# Tuning a minibinder against a universal stress protein

The target is a nucleotide-binding universal stress protein of the UspA family from Desulfofustis, or possibly one domain of it. The site comprises a strand near its C-terminus, neighbouring helices and loops, and its N-terminal residues.

Target sequence: MKAIRKIVAGIDLSPFSSGILAYAGAISEGAGAEVIAVNVIDRNLVDSVETIFAREKRDFSSKRFLSDETYRRTQAMRELLEHSLPRHVPRSMKIRSGIPFTEVLRVVDEEEADLLVISAKGATNQKRHLLGGTCEKLFRHVPVSVLVLHS

Starting 70-residue minibinder: MTAAEAYERLPRFARAIRRAHPEIPPGSLSAVLKEDGEAYPAVLTPDGELYRARADENPGDIRPTPLPRR

All structures and binding effects here are computed estimates that only experiments could confirm. Each step makes one or more swaps in the binder and is compared with the best design so far, initially the starting one.

## 1. Ala4→Gly/Glu35→Tyr/Leu44→Glu

Ala4 has no steady contact, Glu35 touches target Met1, and Leu44 rests against target Tyr23 and Ile27. Do these swaps impair predicted binding?

Yes, severely. The binder can no longer be placed with confidence. A charge against a hydrophobic patch is a plausible cause, though glycine may also loosen the binder's first helix.

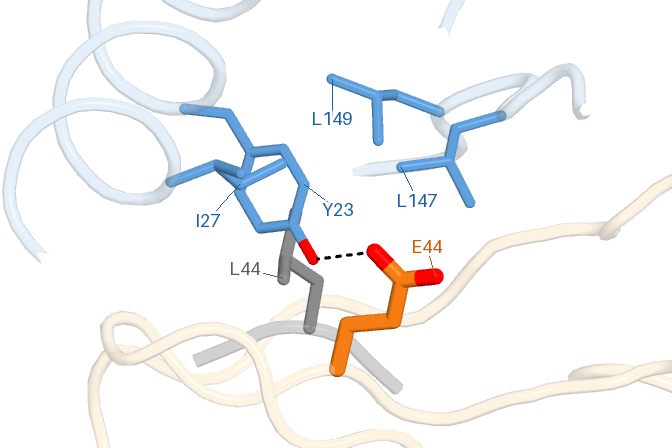
Leu44→Glu near target Tyr23, Ile27, Leu147 and Leu149, with the old side chain gray, the new one orange and target residues blue. These views use one predicted model apiece and draw its polar contacts as dashes; some don't hold up in repeat predictions, and the text doesn't count them.

## 2. Tyr7→Phe/Glu35→Asp

Tyr7 leans on target His150, and Glu35 on target Met1. Will the target be bound less tightly after these swaps?

Yes, less tightly, the prediction says. Phe7 adds target Leu131 and Val148, and Asp35 hydrogen-bonds to target Ser145, but the binder's Leu44 loses target Ile27. The new contacts evidently do not ensure a better fit.

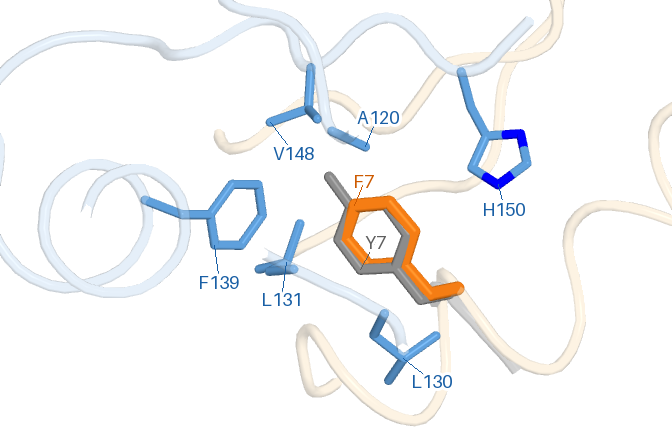
Tyr7→Phe near target Leu131, Val148 and His150.

## 3. Leu29→Asn/Ala31→Ile

Leu29 lies against target Tyr23, Leu149 and Ser151, while the binder's Ala31 only grazes target residues 147–150. True or false: this variant is predicted to bind less tightly than the best design so far.

True, by a wide margin, and no reliable binding position emerges. Asparagine may suit the hydrophobic surface poorly, or isoleucine may crowd the paired strands.

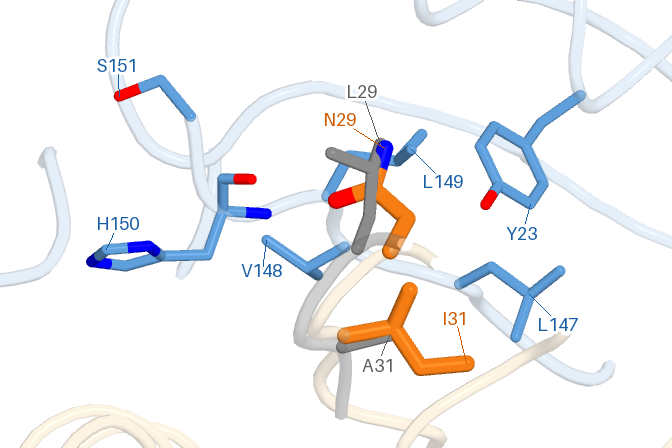
Leu29→Asn/Ala31→Ile beside target Tyr23 and the stretch from Leu147 to Ser151.

## 4. Tyr7→Glu

Tyr7 contacts target His150. Could you say whether the binder is expected to attach better with glutamate here?

No, about as before. Glu7 touches target Leu131 as well as His150, while small gains and losses occur elsewhere. An aromatic ring seems dispensable here.

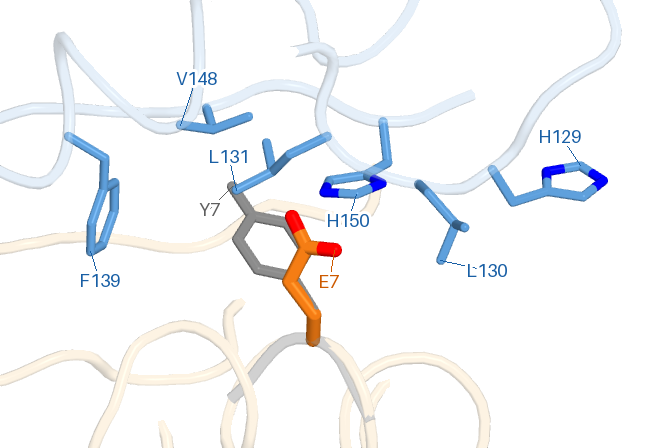
Tyr7→Glu near target Leu130, Leu131 and His150.

## 5. Ser30→Pro/Arg69→Lys

Ser30 shares a backbone hydrogen bond with target His150, and Arg69 touches target Ala31. Is predicted binding enhanced by this variant?

No, it is essentially unaltered. Lys69 only brushes the target, and Pro30 keeps the backbone bond. Proline has no backbone NH, so the bond presumably uses its carbonyl.

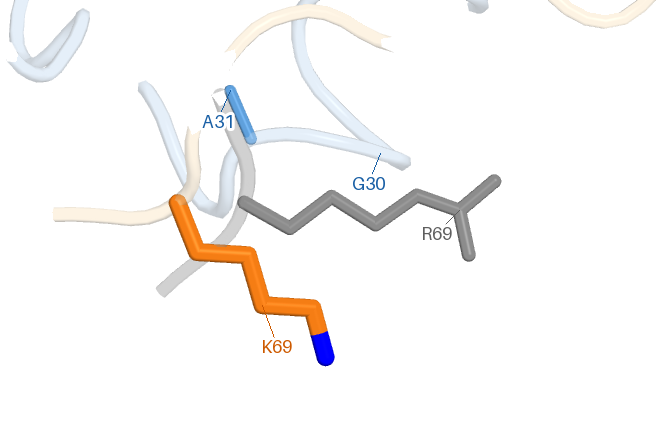
Arg69→Lys beside target Gly30 and Ala31.

## 6. Glu8→Arg/Pro26→Ala/Ser30→Pro

Glu8 and Pro26 make no lasting target contact, while Ser30 bonds to the backbone of target His150. Do these swaps impair modelled binding?

No, they improve it, and all three are carried forward. Pro30 keeps the bond and also nestles against target His150; Arg8 and Ala26 stay clear of the target. Proline may steady the strand, but it brought no net gain in step 5, so the credit cannot be assigned.

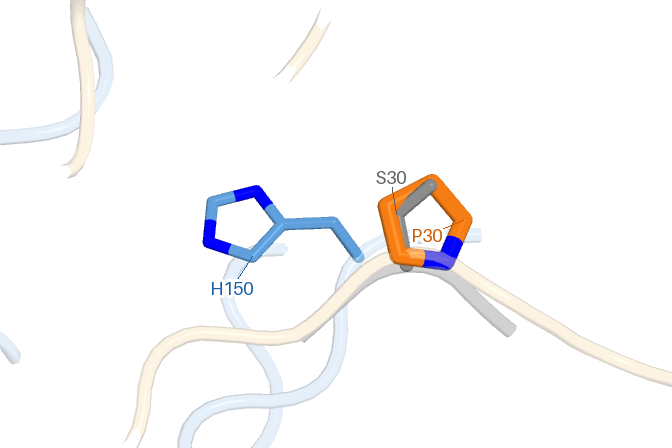
Ser30→Pro beside target His150.

## 7. Leu50→Ser

Leu50, in the binder's third strand, makes only glancing contact with target Leu147. Is the target expected to be bound less tightly after this swap?

Yes, far less tightly, and the arrangement of the complex becomes uncertain. So light a contact hardly explains this; leucine probably supports the binder's own fold in a way that small, polar serine cannot.

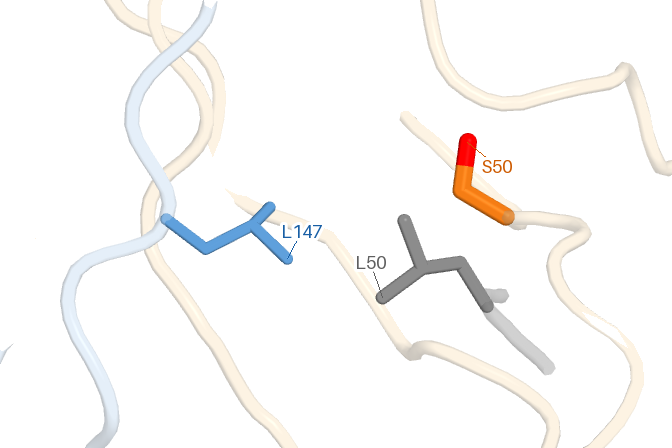
Leu50→Ser near target Leu147.

## 8. Ala3→Val

The binder's Ala3 sits against target Phe139. True or false: the valine variant is predicted to bind less tightly.

True. Val3 still meets that ring, but the binder's Lys34 loses its hydrogen bond to the backbone of target Arg140. Valine branches close to the backbone, which may be awkward in this helix.

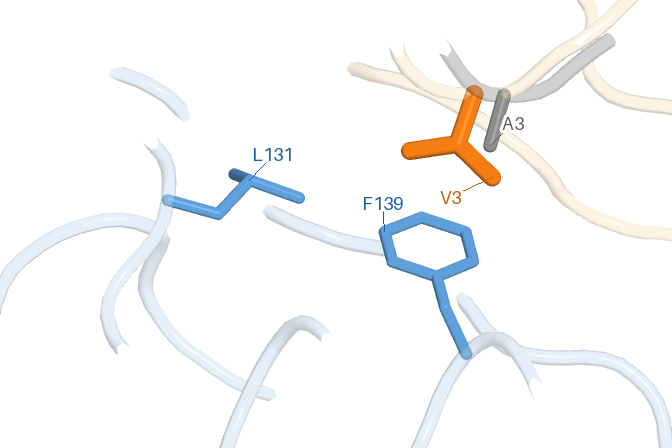
Ala3→Val near target Leu131 and Phe139.

## 9. Tyr7→Glu/Val32→Ile

Tyr7 now touches target Leu131, Val148 and His150. Val32 contacts target Phe139 and pairs with the backbone of target Val148. Could you say whether the modelled binder attaches better after these swaps?

Yes, it attaches better, and both are kept. Glu7 touches target Leu130 and His150 and hydrogen-bonds to the backbone of target Leu131. Ile32 retains valine's contacts and may fill the space more snugly. Tyr7→Glu alone was neutral in an earlier design, which hints at isoleucine or the combination.

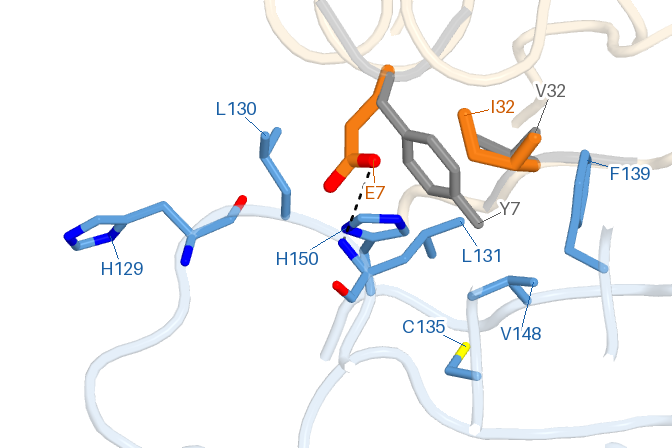
Tyr7→Glu/Val32→Ile near target Leu130, Leu131, Phe139, Val148 and His150.

## 10. Ala3→Glu/Glu7→Tyr/Lys34→Asn

The binder's Ala3 touches target Phe139, and Glu7 bonds to target Leu131. Lys34 pairs with target Val146 and hydrogen-bonds to the backbones of target Phe139 and Val142. Is computed binding enhanced by this variant?

No, it is diminished. Glu3 still touches target Phe139, but Tyr7 lacks glutamate's bond and Asn34 keeps only the strand pairing among lysine's bonds, probably being too short. The binder's Ile32 and Ala39 also lose target Phe139. Any of the swaps could contribute.

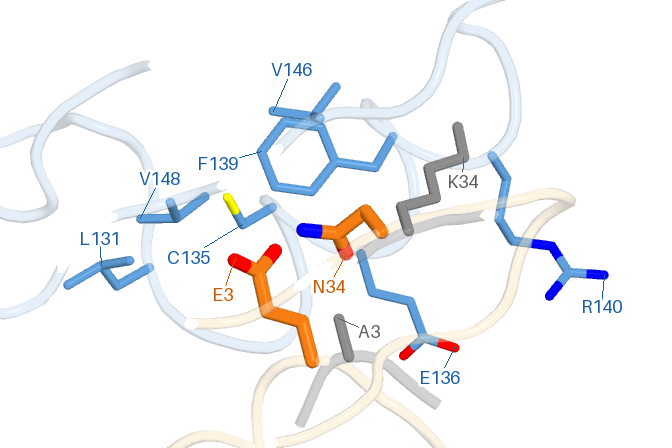
Ala3→Glu/Lys34→Asn around target Phe139, Arg140 and Val146.

## 11. Ala3→Pro/Leu10→Glu/Pro68→Leu

The binder's Ala3 meets target Phe139, Leu10 meets target His150, and Pro68 skims the target's N-terminus. Do these swaps impair predicted binding?

Yes, greatly. Pro3 keeps its contact, Glu10 adds a salt bridge to target Arg128, and Leu68 reaches target Ile4 and Ile27. These contacts do not explain the drop; the binder's helix or tail may hold its shape less well.

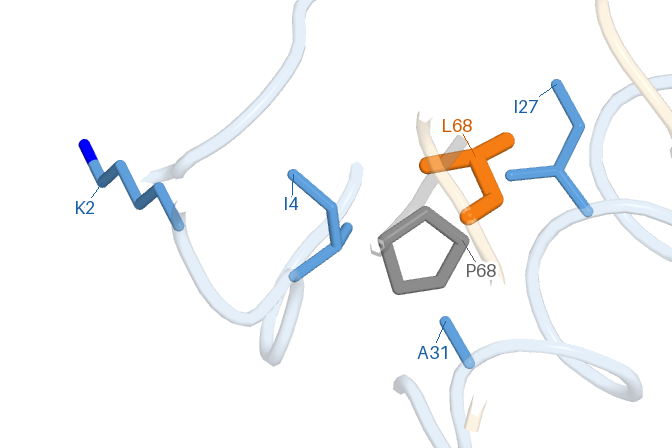
Pro68→Leu near target Lys2, Ile4, Ile27 and Ala31.

## 12. Lys34→Arg/Leu67→Glu

Lys34 bonds to the backbones of target Phe139, Val142 and Val146, while Leu67 rests on target Met1 and Ile27. Will the modelled grip be looser after these swaps?

Yes, looser. Arg34 keeps those bonds and adds one to target Val144, but Glu67 has no steady contact. Losing the hydrophobic side chain at 67 is the likelier cause, although neither swap is tried alone.

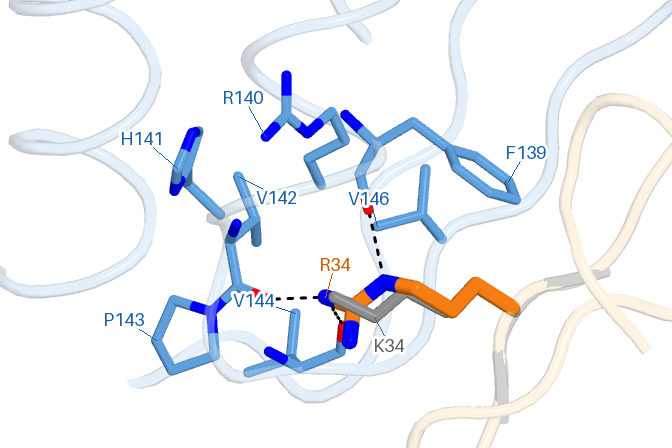
Lys34→Arg near target Phe139, Val142, Val144 and Val146.

## 13. Gly27→Asp/Leu29→Thr/Leu50→Ile

Gly27 bonds through its backbone to target Tyr23, Leu29 covers target Tyr23, Leu149 and Ser151, and Leu50 touches target Leu147. True or false: this variant is expected to bind less tightly.

True. Asp27 keeps its bond, and Thr29 gains one to target Ser151 but loses target Leu149, while Ile50 slips out of contact. The new bond probably cannot replace the lost hydrophobic packing.

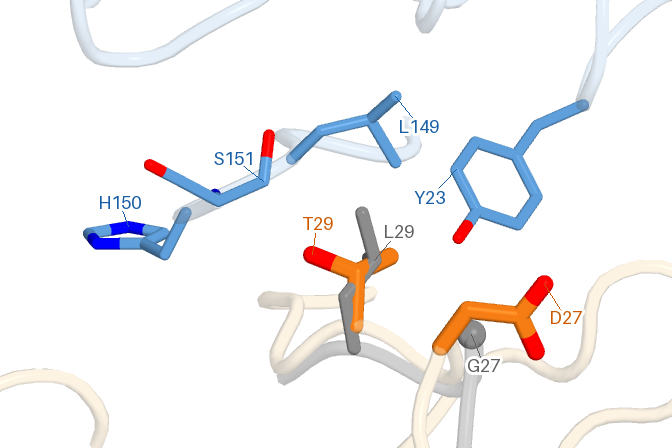
Gly27→Asp/Leu29→Thr near target Tyr23, Leu149 and Ser151.

## 14. Leu67→Phe

Leu67, in the binder's tail, contacts target Met1 and Ile27. Could you say whether the binder is predicted to attach better with phenylalanine?

Yes, it attaches better, and the swap is carried forward. Phe67 additionally reaches target Ile4 and Leu115, and the binder's Pro68 gains a backbone hydrogen bond with target Ile4. The larger ring likely fills a hydrophobic hollow and anchors the tail.

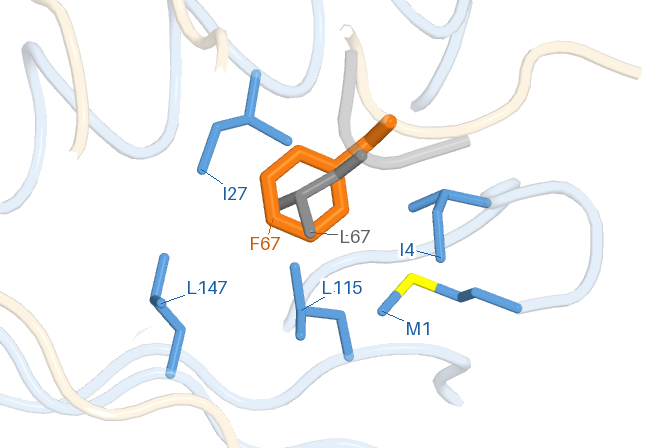
Leu67→Phe among target Met1, Ile4, Ile27 and Leu115.

## 15. Gly27→Glu/Glu35→Ala/Glu57→Gln

Gly27 bonds to target Tyr23, Glu35 touches and hydrogen-bonds to target Met1, and Glu57 has no stable contact. Is modelled binding enhanced by this variant?

No, it is essentially unchanged. Glu27 preserves the backbone bond, Ala35 only grazes the target, and Gln57 stays away. Glu35's hold on target Met1 appears expendable.

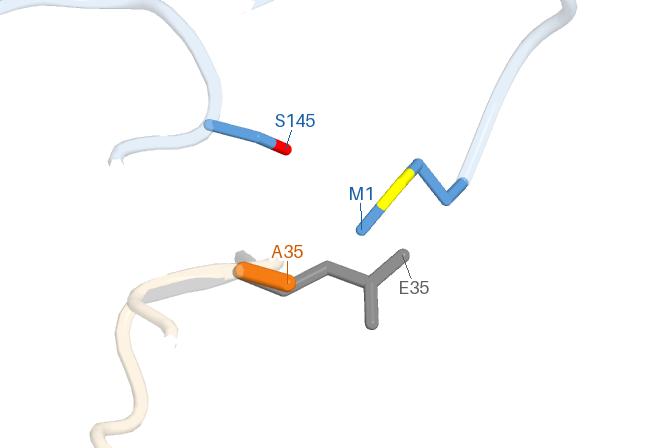
Glu35→Ala near target Met1 and Ser145.

## 16. Arg52→Met/Pro68→Tyr

Arg52 makes no steady target contact. Pro68 touches target Met1 and Lys2 and pairs with the backbone of target Ile4. Do these swaps impair computed binding?

Yes, binding is impaired. Met52 stays clear, while Tyr68 lies against target Ile4, Gly30 and Ala31 without the backbone bond. The binder's Leu33 and Leu44 also lose contacts, suggesting that a shifted tail disturbs its neighbours.

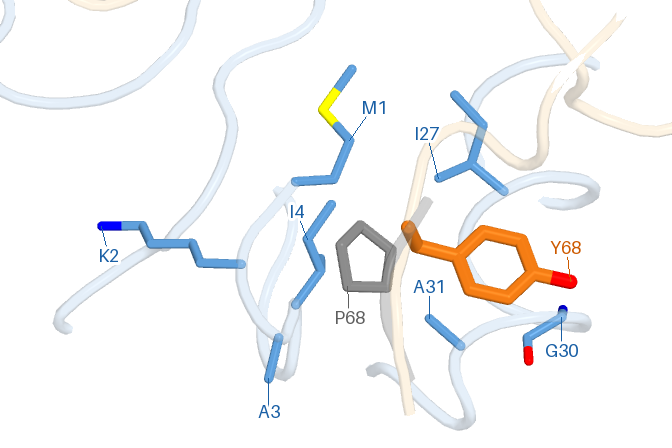
Pro68→Tyr near target Met1, Lys2, Ile4, Gly30 and Ala31.

## 17. Gly48→Tyr

Gly48 just brushes target Ala26 and Ile27. Is the target predicted to be bound less tightly after this swap?

Yes, much less tightly. Tyr48 presses on target Ala26, while the binder's Leu33, Leu44 and Phe67 lose target Leu147, Ile27 and Leu115 respectively. The ring probably wedges the surfaces apart, or the backbone needs glycine's flexibility.

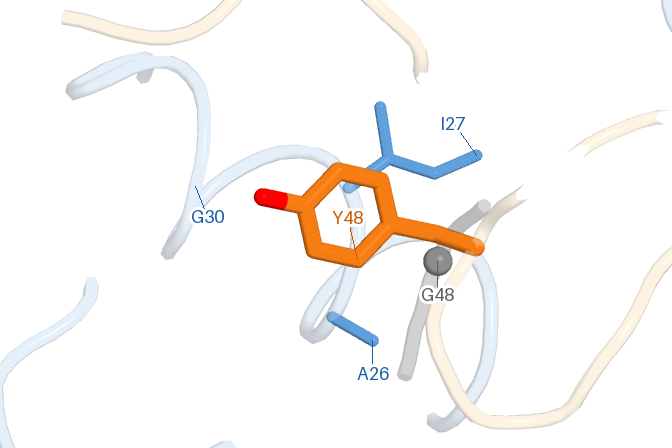
Gly48→Tyr facing target Ala26, Ile27 and Gly30.

## 18. Leu10→Arg/Leu33→Ala

Leu10 touches target His150, and Leu33 sits against target Met1 and Leu147. True or false: this variant is expected to bind less tightly.

True, and the drop is large. Arg10 hydrogen-bonds to target His150, but Ala33 scarcely reaches the target, and the binder's Glu35 loses target Met1. A hydrophobic gap at 33 is a likely cause, though replacing Leu10 may also matter.

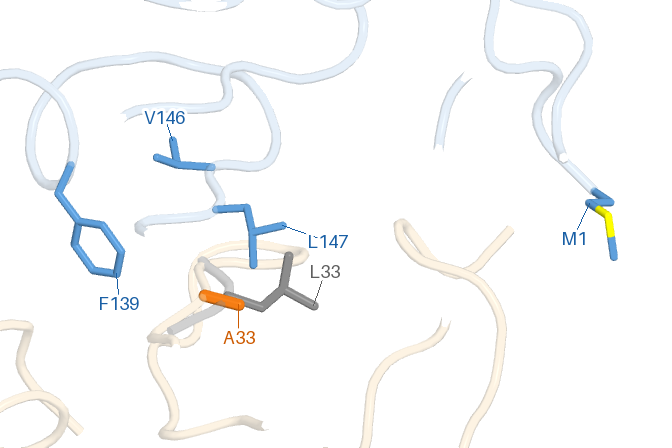
Leu33→Ala near target Met1, Val146 and Leu147.

## 19. Ala3→Leu

The binder's Ala3 rests against target Phe139. Could you say whether the binder is predicted to attach better with leucine?

No, about as before, so alanine stays. Leu3 adds target Leu131 and Glu136 without evident benefit. Since leucine fits, valine's trouble in step 8 was probably shape rather than size.

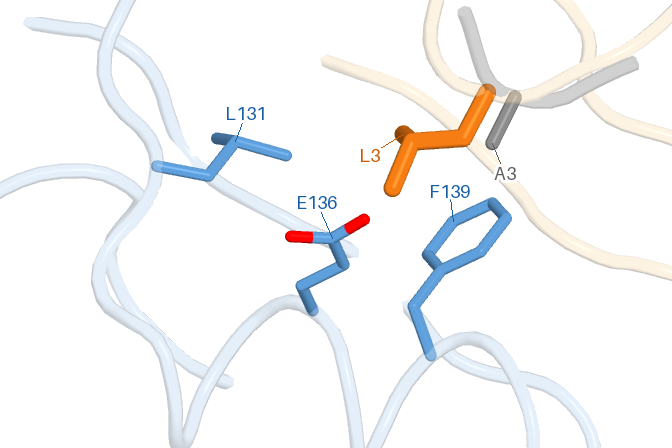
Ala3→Leu near target Leu131, Glu136 and Phe139.

## Which design comes out ahead?

The best is the design from step 14, carrying Tyr7→Glu/Glu8→Arg/Pro26→Ala/Ser30→Pro/Val32→Ile/Leu67→Phe. It is predicted to bind far better than the start, with a confidently modelled interface.

Final sequence: MTAAEAERRLPRFARAIRRAHPEIPAGSLPAILKEDGEAYPAVLTPDGELYRARADENPGDIRPTPFPRR

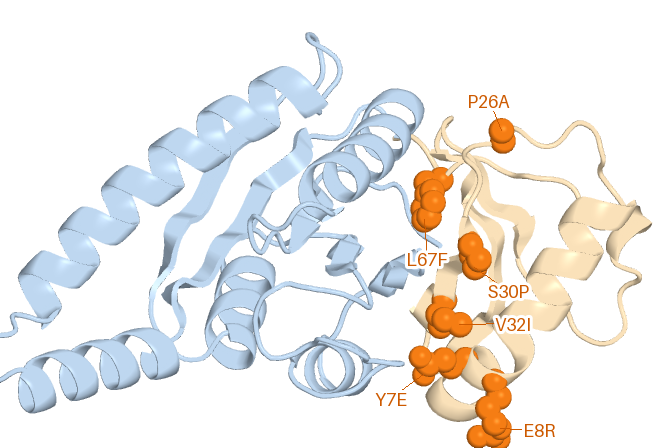
The final complex, with the target pale blue, the binder pale orange and side chains that differ from the start as orange spheres.

## What does this target want from a binder?

The predictions favor a strand whose positions 30, 32 and 34 pair with the backbones of target His150, Val148 and Val146. They favor hydrophobic side chains around it: Leu29 and Leu44 by target Tyr23, Ile32 by target Phe139, and Leu33 by target Leu147. A long, positive side chain at 34 reaches the target backbone near Phe139, and Glu7 can bond to that of target Leu131. The clearest single gain is Phe67, set among target Met1, Ile4, Ile27 and Leu115.

They also favor keeping Leu10, Gly48, Leu50 and Pro68, with alanine or leucine at binder position 3. They disfavor valine there, bulk at 48, and small or polar replacements for the hydrophobic anchors, though much of that last evidence comes from combined swaps. Extra contacts alone are no guarantee of better predicted binding.